# Changes to a helical minibinder against the SAM domain of StAR-related lipid transfer protein 13

The target was the SAM domain of human StAR-related lipid transfer protein 13. The site on it spanned helices and adjoining loops, with aromatic and aliphatic side chains lying beside polar and acidic ones.

Target sequence: QQEIEAKEACDWLRAAGFPQYAQLYEDSQFPINIVAVKNDHDFLEKDLVEPLCRRLNTLNKCASMKLD

Starting sequence of the 92-residue binder: SPEEEEEEEIEETTEALKEEIEELLEMADELMEEMKDDKKIIRYLKRKKKRLNEAYEELKAGGLSFDELLEIKHEMAVIKISFEIIKEKANQ

Each mutant was made from, and compared with, the best design at that point, which I call the parent sequence. All structures and binding effects here were computed rather than measured, so however plausible they look, they remain predictions.

## R47L

With R47L introduced, the binder's predicted affinity for the target fell. The change replaced a long, positively charged side chain on binder helix 2 with a shorter hydrocarbon. Neither the starting design nor the mutant could be placed reliably on the target, so there were no contacts to explain the loss.

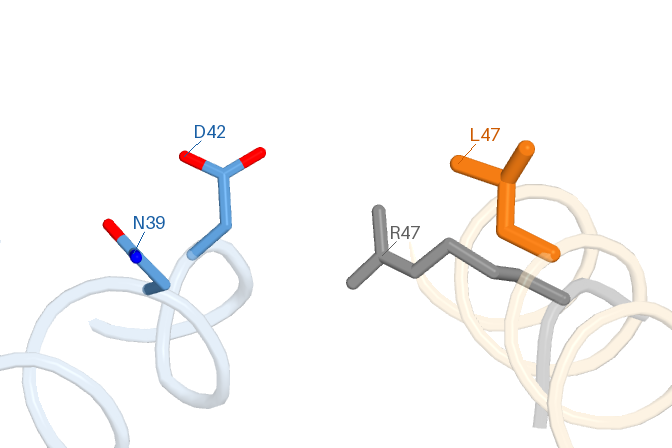
R47L near target Asn39 and Asp42, with the old side chain in gray, the new one in orange and target residues in blue. The close-ups each come from a single predicted structure, whose polar contacts are dashed; a bond that most other predictions lack is treated as absent in the text.

## S82I+I85W

S82I+I85W was predicted to make a looser binder than the parent sequence. Both changes added hydrophobic bulk to binder helix 3, about a turn apart. With the binding mode uncertain before and after, I could not assign the loss to either.

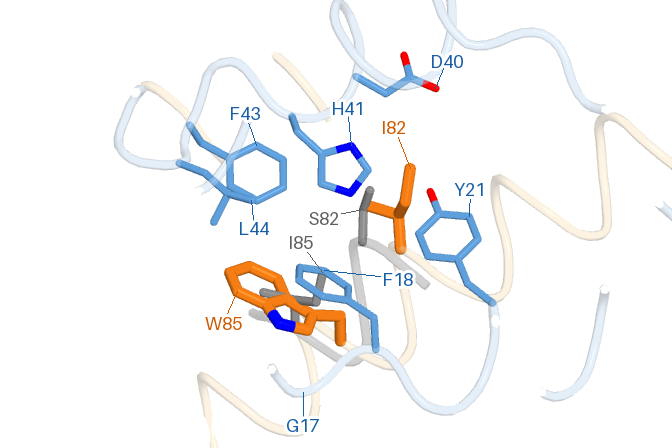
S82I+I85W with target Gly17, Phe18, Tyr21, Asp40, His41, Phe43 and Leu44.

## E84H

The computed outcome of E84H for engagement of the target was essentially no change. Exchanging a carboxylate on binder helix 3 for an imidazole left the binder's placement unresolved, and the starting design remained the parent sequence.

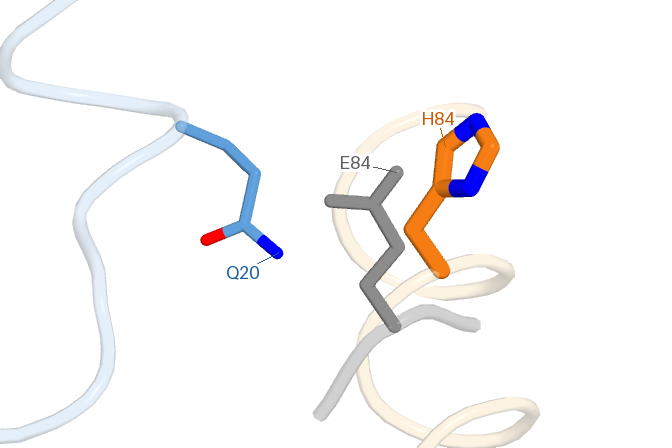
E84H beside target Gln20.

## E84M

E84M was modelled to bind the target much as the parent sequence did. A flexible, nonpolar methionine did no more than histidine to define a binding mode, and the binder kept Glu84.

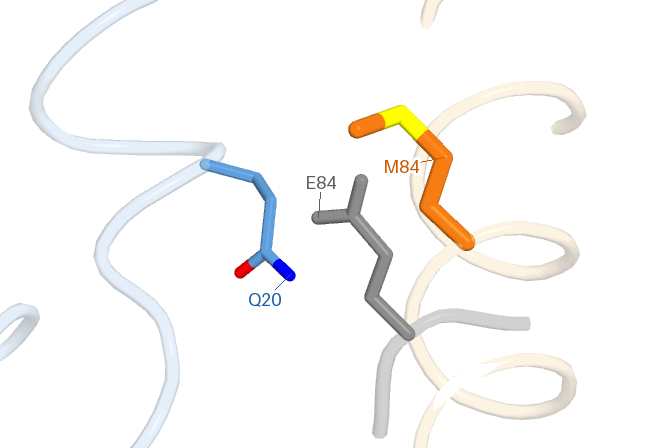
E84M beside target Gln20.

## Y44H

The prediction for Y44H was that it strengthened binding. The binder now took up a well-defined position, with His44 on its helix 2 resting against target Asp40 and Phe43.

Histidine is smaller than tyrosine and offers hydrogen-bonding nitrogens within the ring itself. I inferred that it better suited a spot where an acid and an aromatic ring lie side by side, although there was no trustworthy view of the tyrosine for comparison. Y44H was carried forward into the parent sequence.

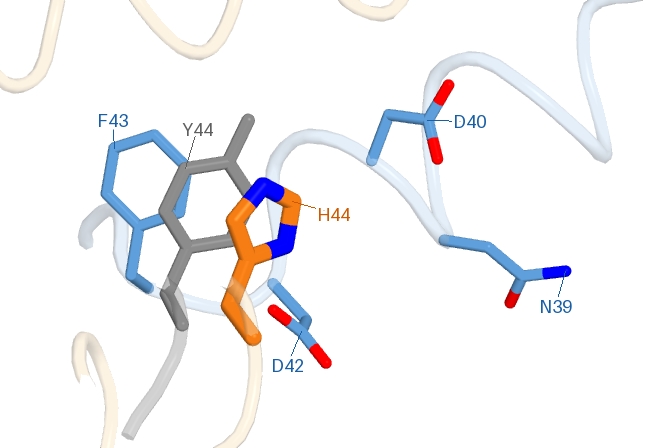
Y44H with target Asn39, Asp40, Asp42 and Phe43.

## K48R+V78W

The binder with K48R+V78W was a far weaker predicted hit than the parent sequence. Beforehand, binder Lys48 had formed a salt bridge with target Asp40, and binder Val78 had sat against target Val37 and Asp40. Afterwards, the complex had no dependable arrangement.

Arginine keeps the positive charge but alters its reach and geometry, while tryptophan needs much more room than valine. Either could have upset the fit around target Asp40, and this mutant did not separate them. Both changes were dropped.

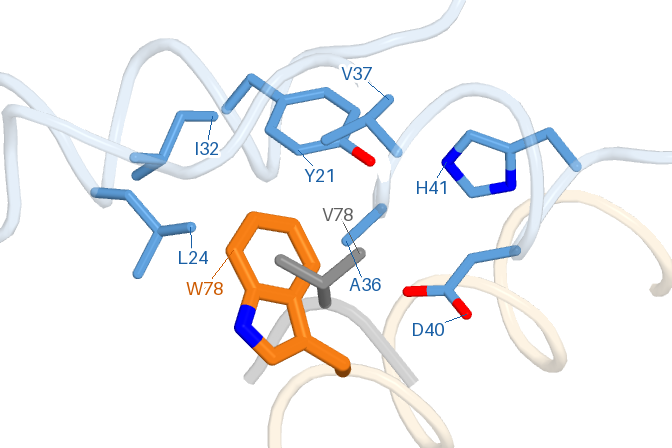
V78W among target Tyr21, Leu24, Ile32, Ala36, Val37, Asp40 and His41.

## S82G

With S82G introduced, the modelled affinity held steady. Binder Ser82 had lain against target Asp40 and Phe43, whereas glycine only grazed those residues and His41. Elsewhere, binder Ile81 picked up target Leu24, and binder Lys89 lost touch with target Phe43. The serine side chain seemed dispensable in this background, but removing it brought no advantage, so it stayed.

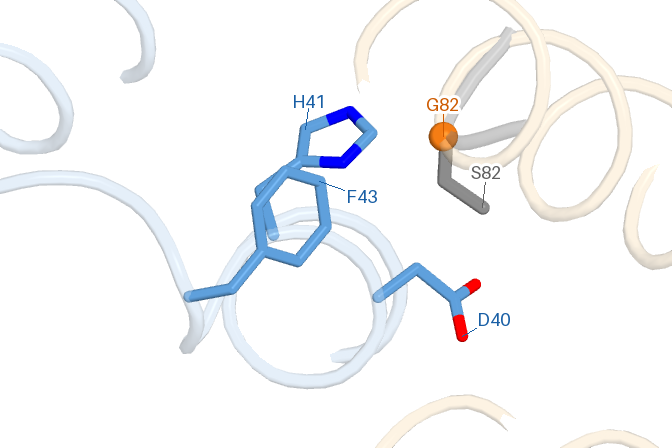
S82G with target Asp40, His41 and Phe43.

## I41W

I41W gave what was expected to be a looser binder than the parent sequence. Isoleucine and tryptophan at this helix 2 position both contacted target Phe43. Binder His74 gained packing and a hydrogen bond to the backbone of target Gln29, and binder Ala77 met target Leu24, while binder Lys89 came away from target Phe43.

These contacts did not readily account for the loss. Perhaps the broad indole fitted the phenyl ring less comfortably than the compact isoleucine, which was retained.

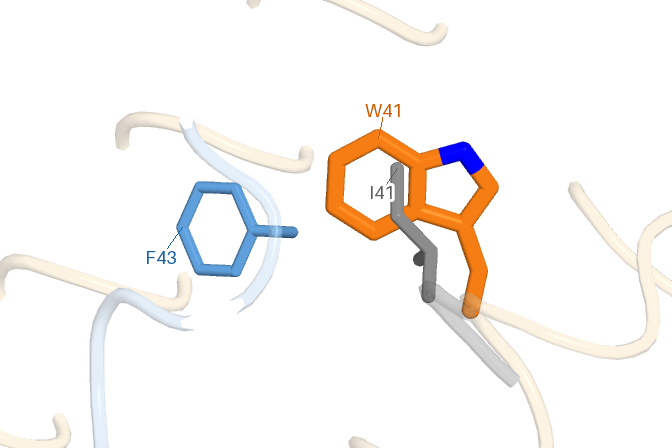
I41W beside target Phe43.

## I81V

The predicted outcome of I81V for target engagement was a slight loss. Valine contacted target Gln20 and Tyr21, just as binder Ile81 had. Being a carbon shorter, it may have filled that space less completely. Binder His74 and Ala77 again reached target Gln29 and Leu24, respectively, and again no net benefit followed. The parent sequence was unchanged.

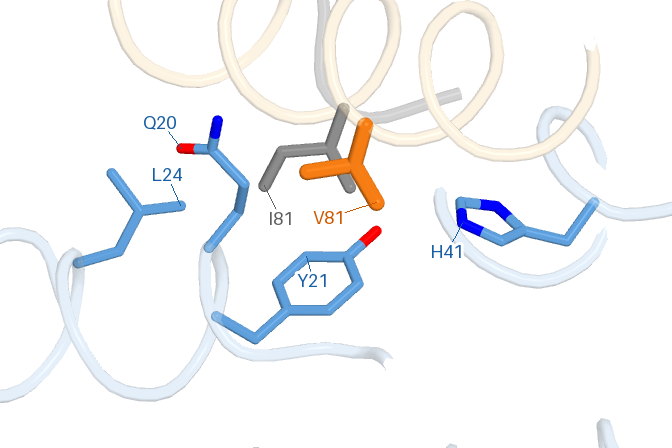
I81V with target Gln20, Tyr21, Leu24 and His41.

## E84M in the His44 background

Made in the parent sequence carrying His44, E84M was computed to bind the target about as well as that parent. Binder Glu84 had only brushed target Gln20, and methionine settled against it more fully.

Meanwhile, binder Arg47 lost its salt bridge to target Asp42 and shifted its hydrogen bond from the backbone of target Asn39 to the side chain. Binder His74 gained a hydrogen bond to the backbone of target Gln29, and binder Ala77 met target Leu24. The gains and losses may have cancelled, and the change was not kept.

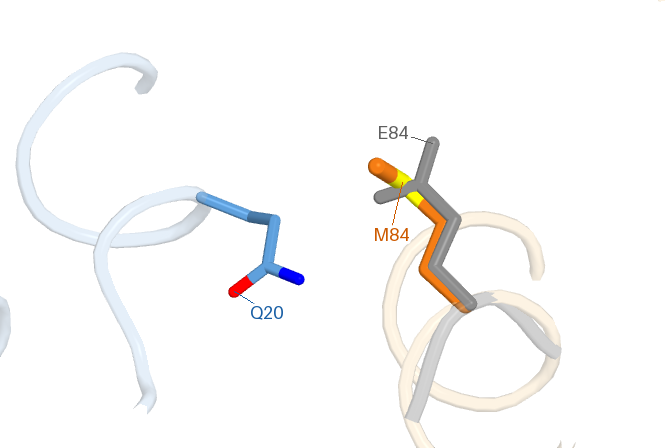
E84M next to target Gln20.

## V78Y

The expectation for V78Y was that it weakened binding. Where binder Val78 had fitted against target Val37 and Asp40, tyrosine left the binder without a reliable placement. This change was made alone, so it suggested that a large aromatic ring was hard to accommodate against that target helix. It also made tryptophan a plausible contributor to the K48R+V78W loss, without clearing the arginine. Valine stayed.

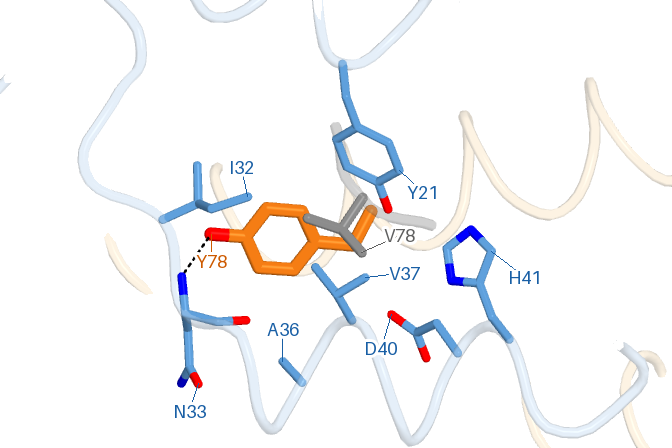
V78Y among target Tyr21, Ile32, Asn33, Ala36, Val37, Asp40 and His41.

## H44Y+E84L

The binder with H44Y+E84L came out as a weaker predicted hit than the parent sequence. Binder His44 had contacted target Asp40 and Phe43, with binder Glu84 just reaching target Gln20, but the mutant no longer docked in a well-defined way.

I suspected the return to tyrosine, since Y44H alone had helped and other replacements of binder Glu84 had been neutral. Leucine was never tried alone there, however. Neither change was retained.

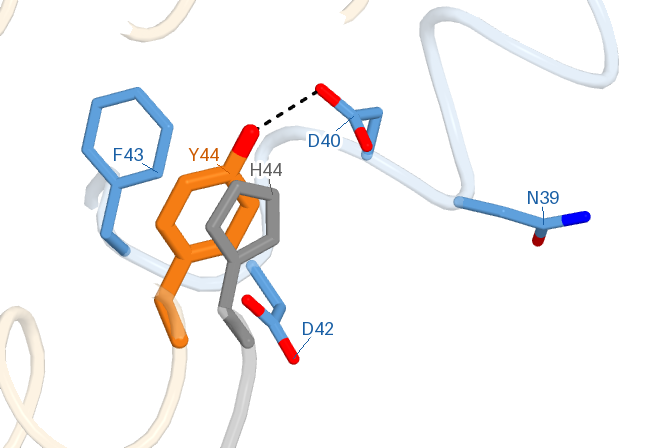
H44Y with target Asn39, Asp40, Asp42 and Phe43.

## V78I+I85L

With V78I+I85L introduced, the predicted affinity rose slightly. Binder Ile78 kept valine's contacts with target Val37 and Asp40 and extended to Ala36. Binder Leu85 lay against target Phe18 and Phe43, as isoleucine had, while binder Lys89 lost its contact with target Phe43.

A modest aliphatic extension at binder position 78 may have filled space that could not take an aromatic ring. Leucine's different branching could equally have suited the phenylalanines, so the credit belonged to the pair. Both changes entered the parent sequence.

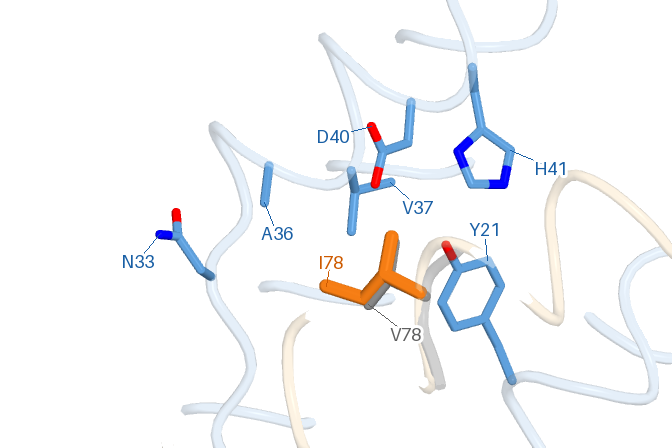
V78I among target Tyr21, Asn33, Ala36, Val37, Asp40 and His41.

## S82G+L85V

S82G+L85V was predicted to make the binder neither tighter nor looser than the new parent sequence. Glycine again traded serine's packing against target Asp40 and Phe43 for glancing contact with those residues and His41. Binder Val85 preserved leucine's contacts with target Phe18 and Phe43 and also reached Leu44. The target's aromatic patch thus appeared to accept several branched aliphatic shapes, though compensation between the changes was possible. The pair was not carried forward.

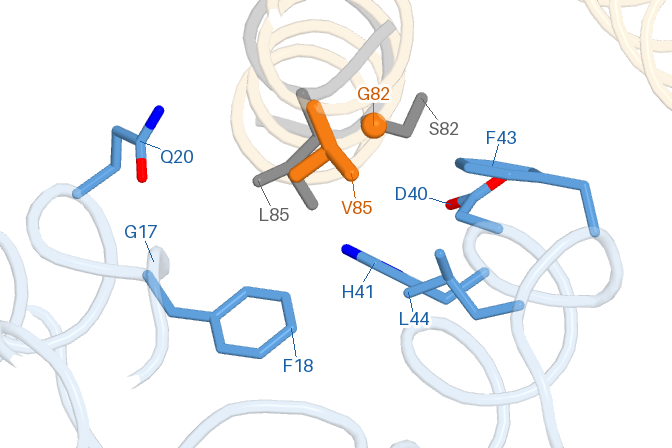
S82G+L85V with target Gly17, Phe18, Gln20, Asp40, His41, Phe43 and Leu44.

## E88A

The modelled outcome of E88A for engagement was no appreciable change. Binder Glu88 had only skimmed target Gln20, and alanine made no persistent contact with the target. Binder His44 gained a hydrogen bond to the backbone of target Asp40, and binder Ile81 touched target Leu24, without evident benefit. I took binder position 88 to be peripheral, and the glutamate stayed.

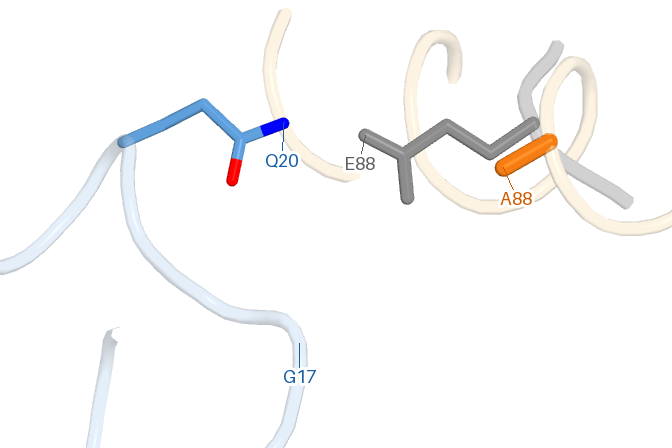
E88A near target Gly17 and Gln20.

## I79K

The prediction for I79K was that it greatly strengthened binding. Binder Ile79 had scarcely reached target Asp40, whereas lysine lay against it and formed a salt bridge. Binder Lys48 and Ser82 both gained hydrogen bonds to the backbone of that same aspartate, and binder His74 to the backbone of target Gln29. Binder Ser82 gave up its contact with target Phe43.

Isoleucine has little to offer a carboxylate, while lysine brings both reach and an opposite charge. With lysines now approaching from binder helices 2 and 3, target Asp40 was probably better compensated for the water it would lose in the complex. The change was kept.

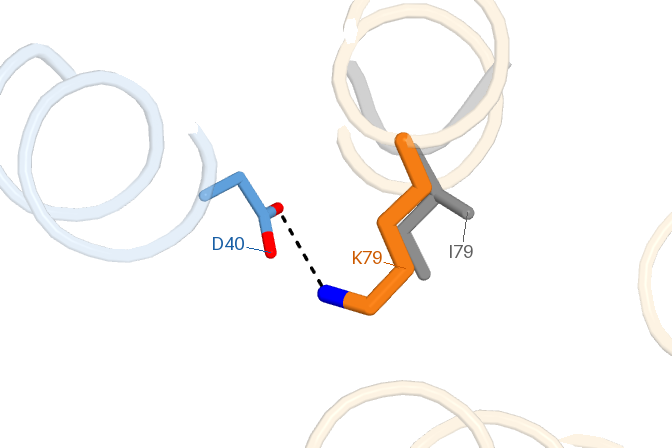
I79K beside target Asp40.

## Y44H+V78I+I79K+I85L

The best design overall carried Y44H+V78I+I79K+I85L. It was predicted to bind far better than the starting design, and its interface was modelled with confidence.

Final sequence: SPEEEEEEEIEETTEALKEEIEELLEMADELMEEMKDDKKIIRHLKRKKKRLNEAYEELKAGGLSFDELLEIKHEMAIKKISFELIKEKANQ

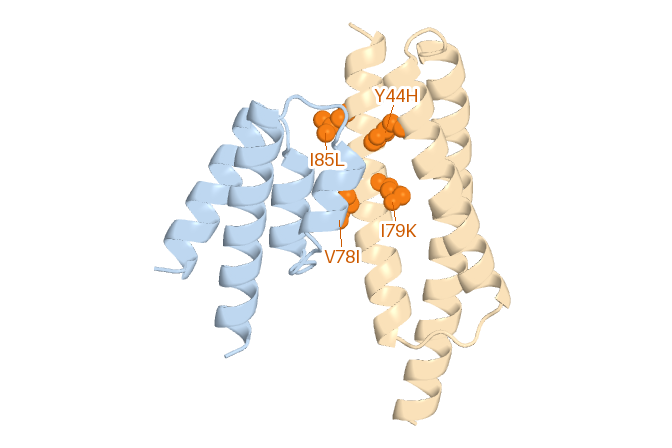
The whole final complex, with the target in pale blue, the binder in pale orange and the side chains changed by Y44H+V78I+I79K+I85L as orange spheres.

## What this target wants from a binder

The predictions favored a binder that surrounded target Asp40 with positive charge and hydrogen-bond donors. The clearest evidence was for lysine at binder position 79 and histidine at 44, the latter ending up hydrogen-bonded to target Asp42 and the backbone of Asp40. Binder Lys48 and Ser82 completed the arrangement, although glycine could replace the serine in earlier backgrounds. Alongside them, binder Arg47 paired with target Asp42 and bonded to the backbone of Asn39, which may explain in hindsight why leucine fared worse there.

Around this polar center, the predictions favored medium-sized aliphatic side chains. Binder Ile41 and Ile86 met target Phe43, and binder Leu85 met both Phe18 and Phe43 of the target. Binder Ile78 covered target Ala36 and Val37, and binder Ile81 covered target Gln20 and Tyr21, where valine did slightly worse. Binder His74 and Ala77 contacted target Gln29 and Leu24 but were never varied, and single changes at binder positions 84 and 88 made little difference.

The main thing to avoid, by these predictions, was aromatic bulk on the binder's contact face: tryptophan at 41 and tyrosine at 44 or 78. Tryptophan at 78 or 85 was also suspect, though each was tried only alongside another change.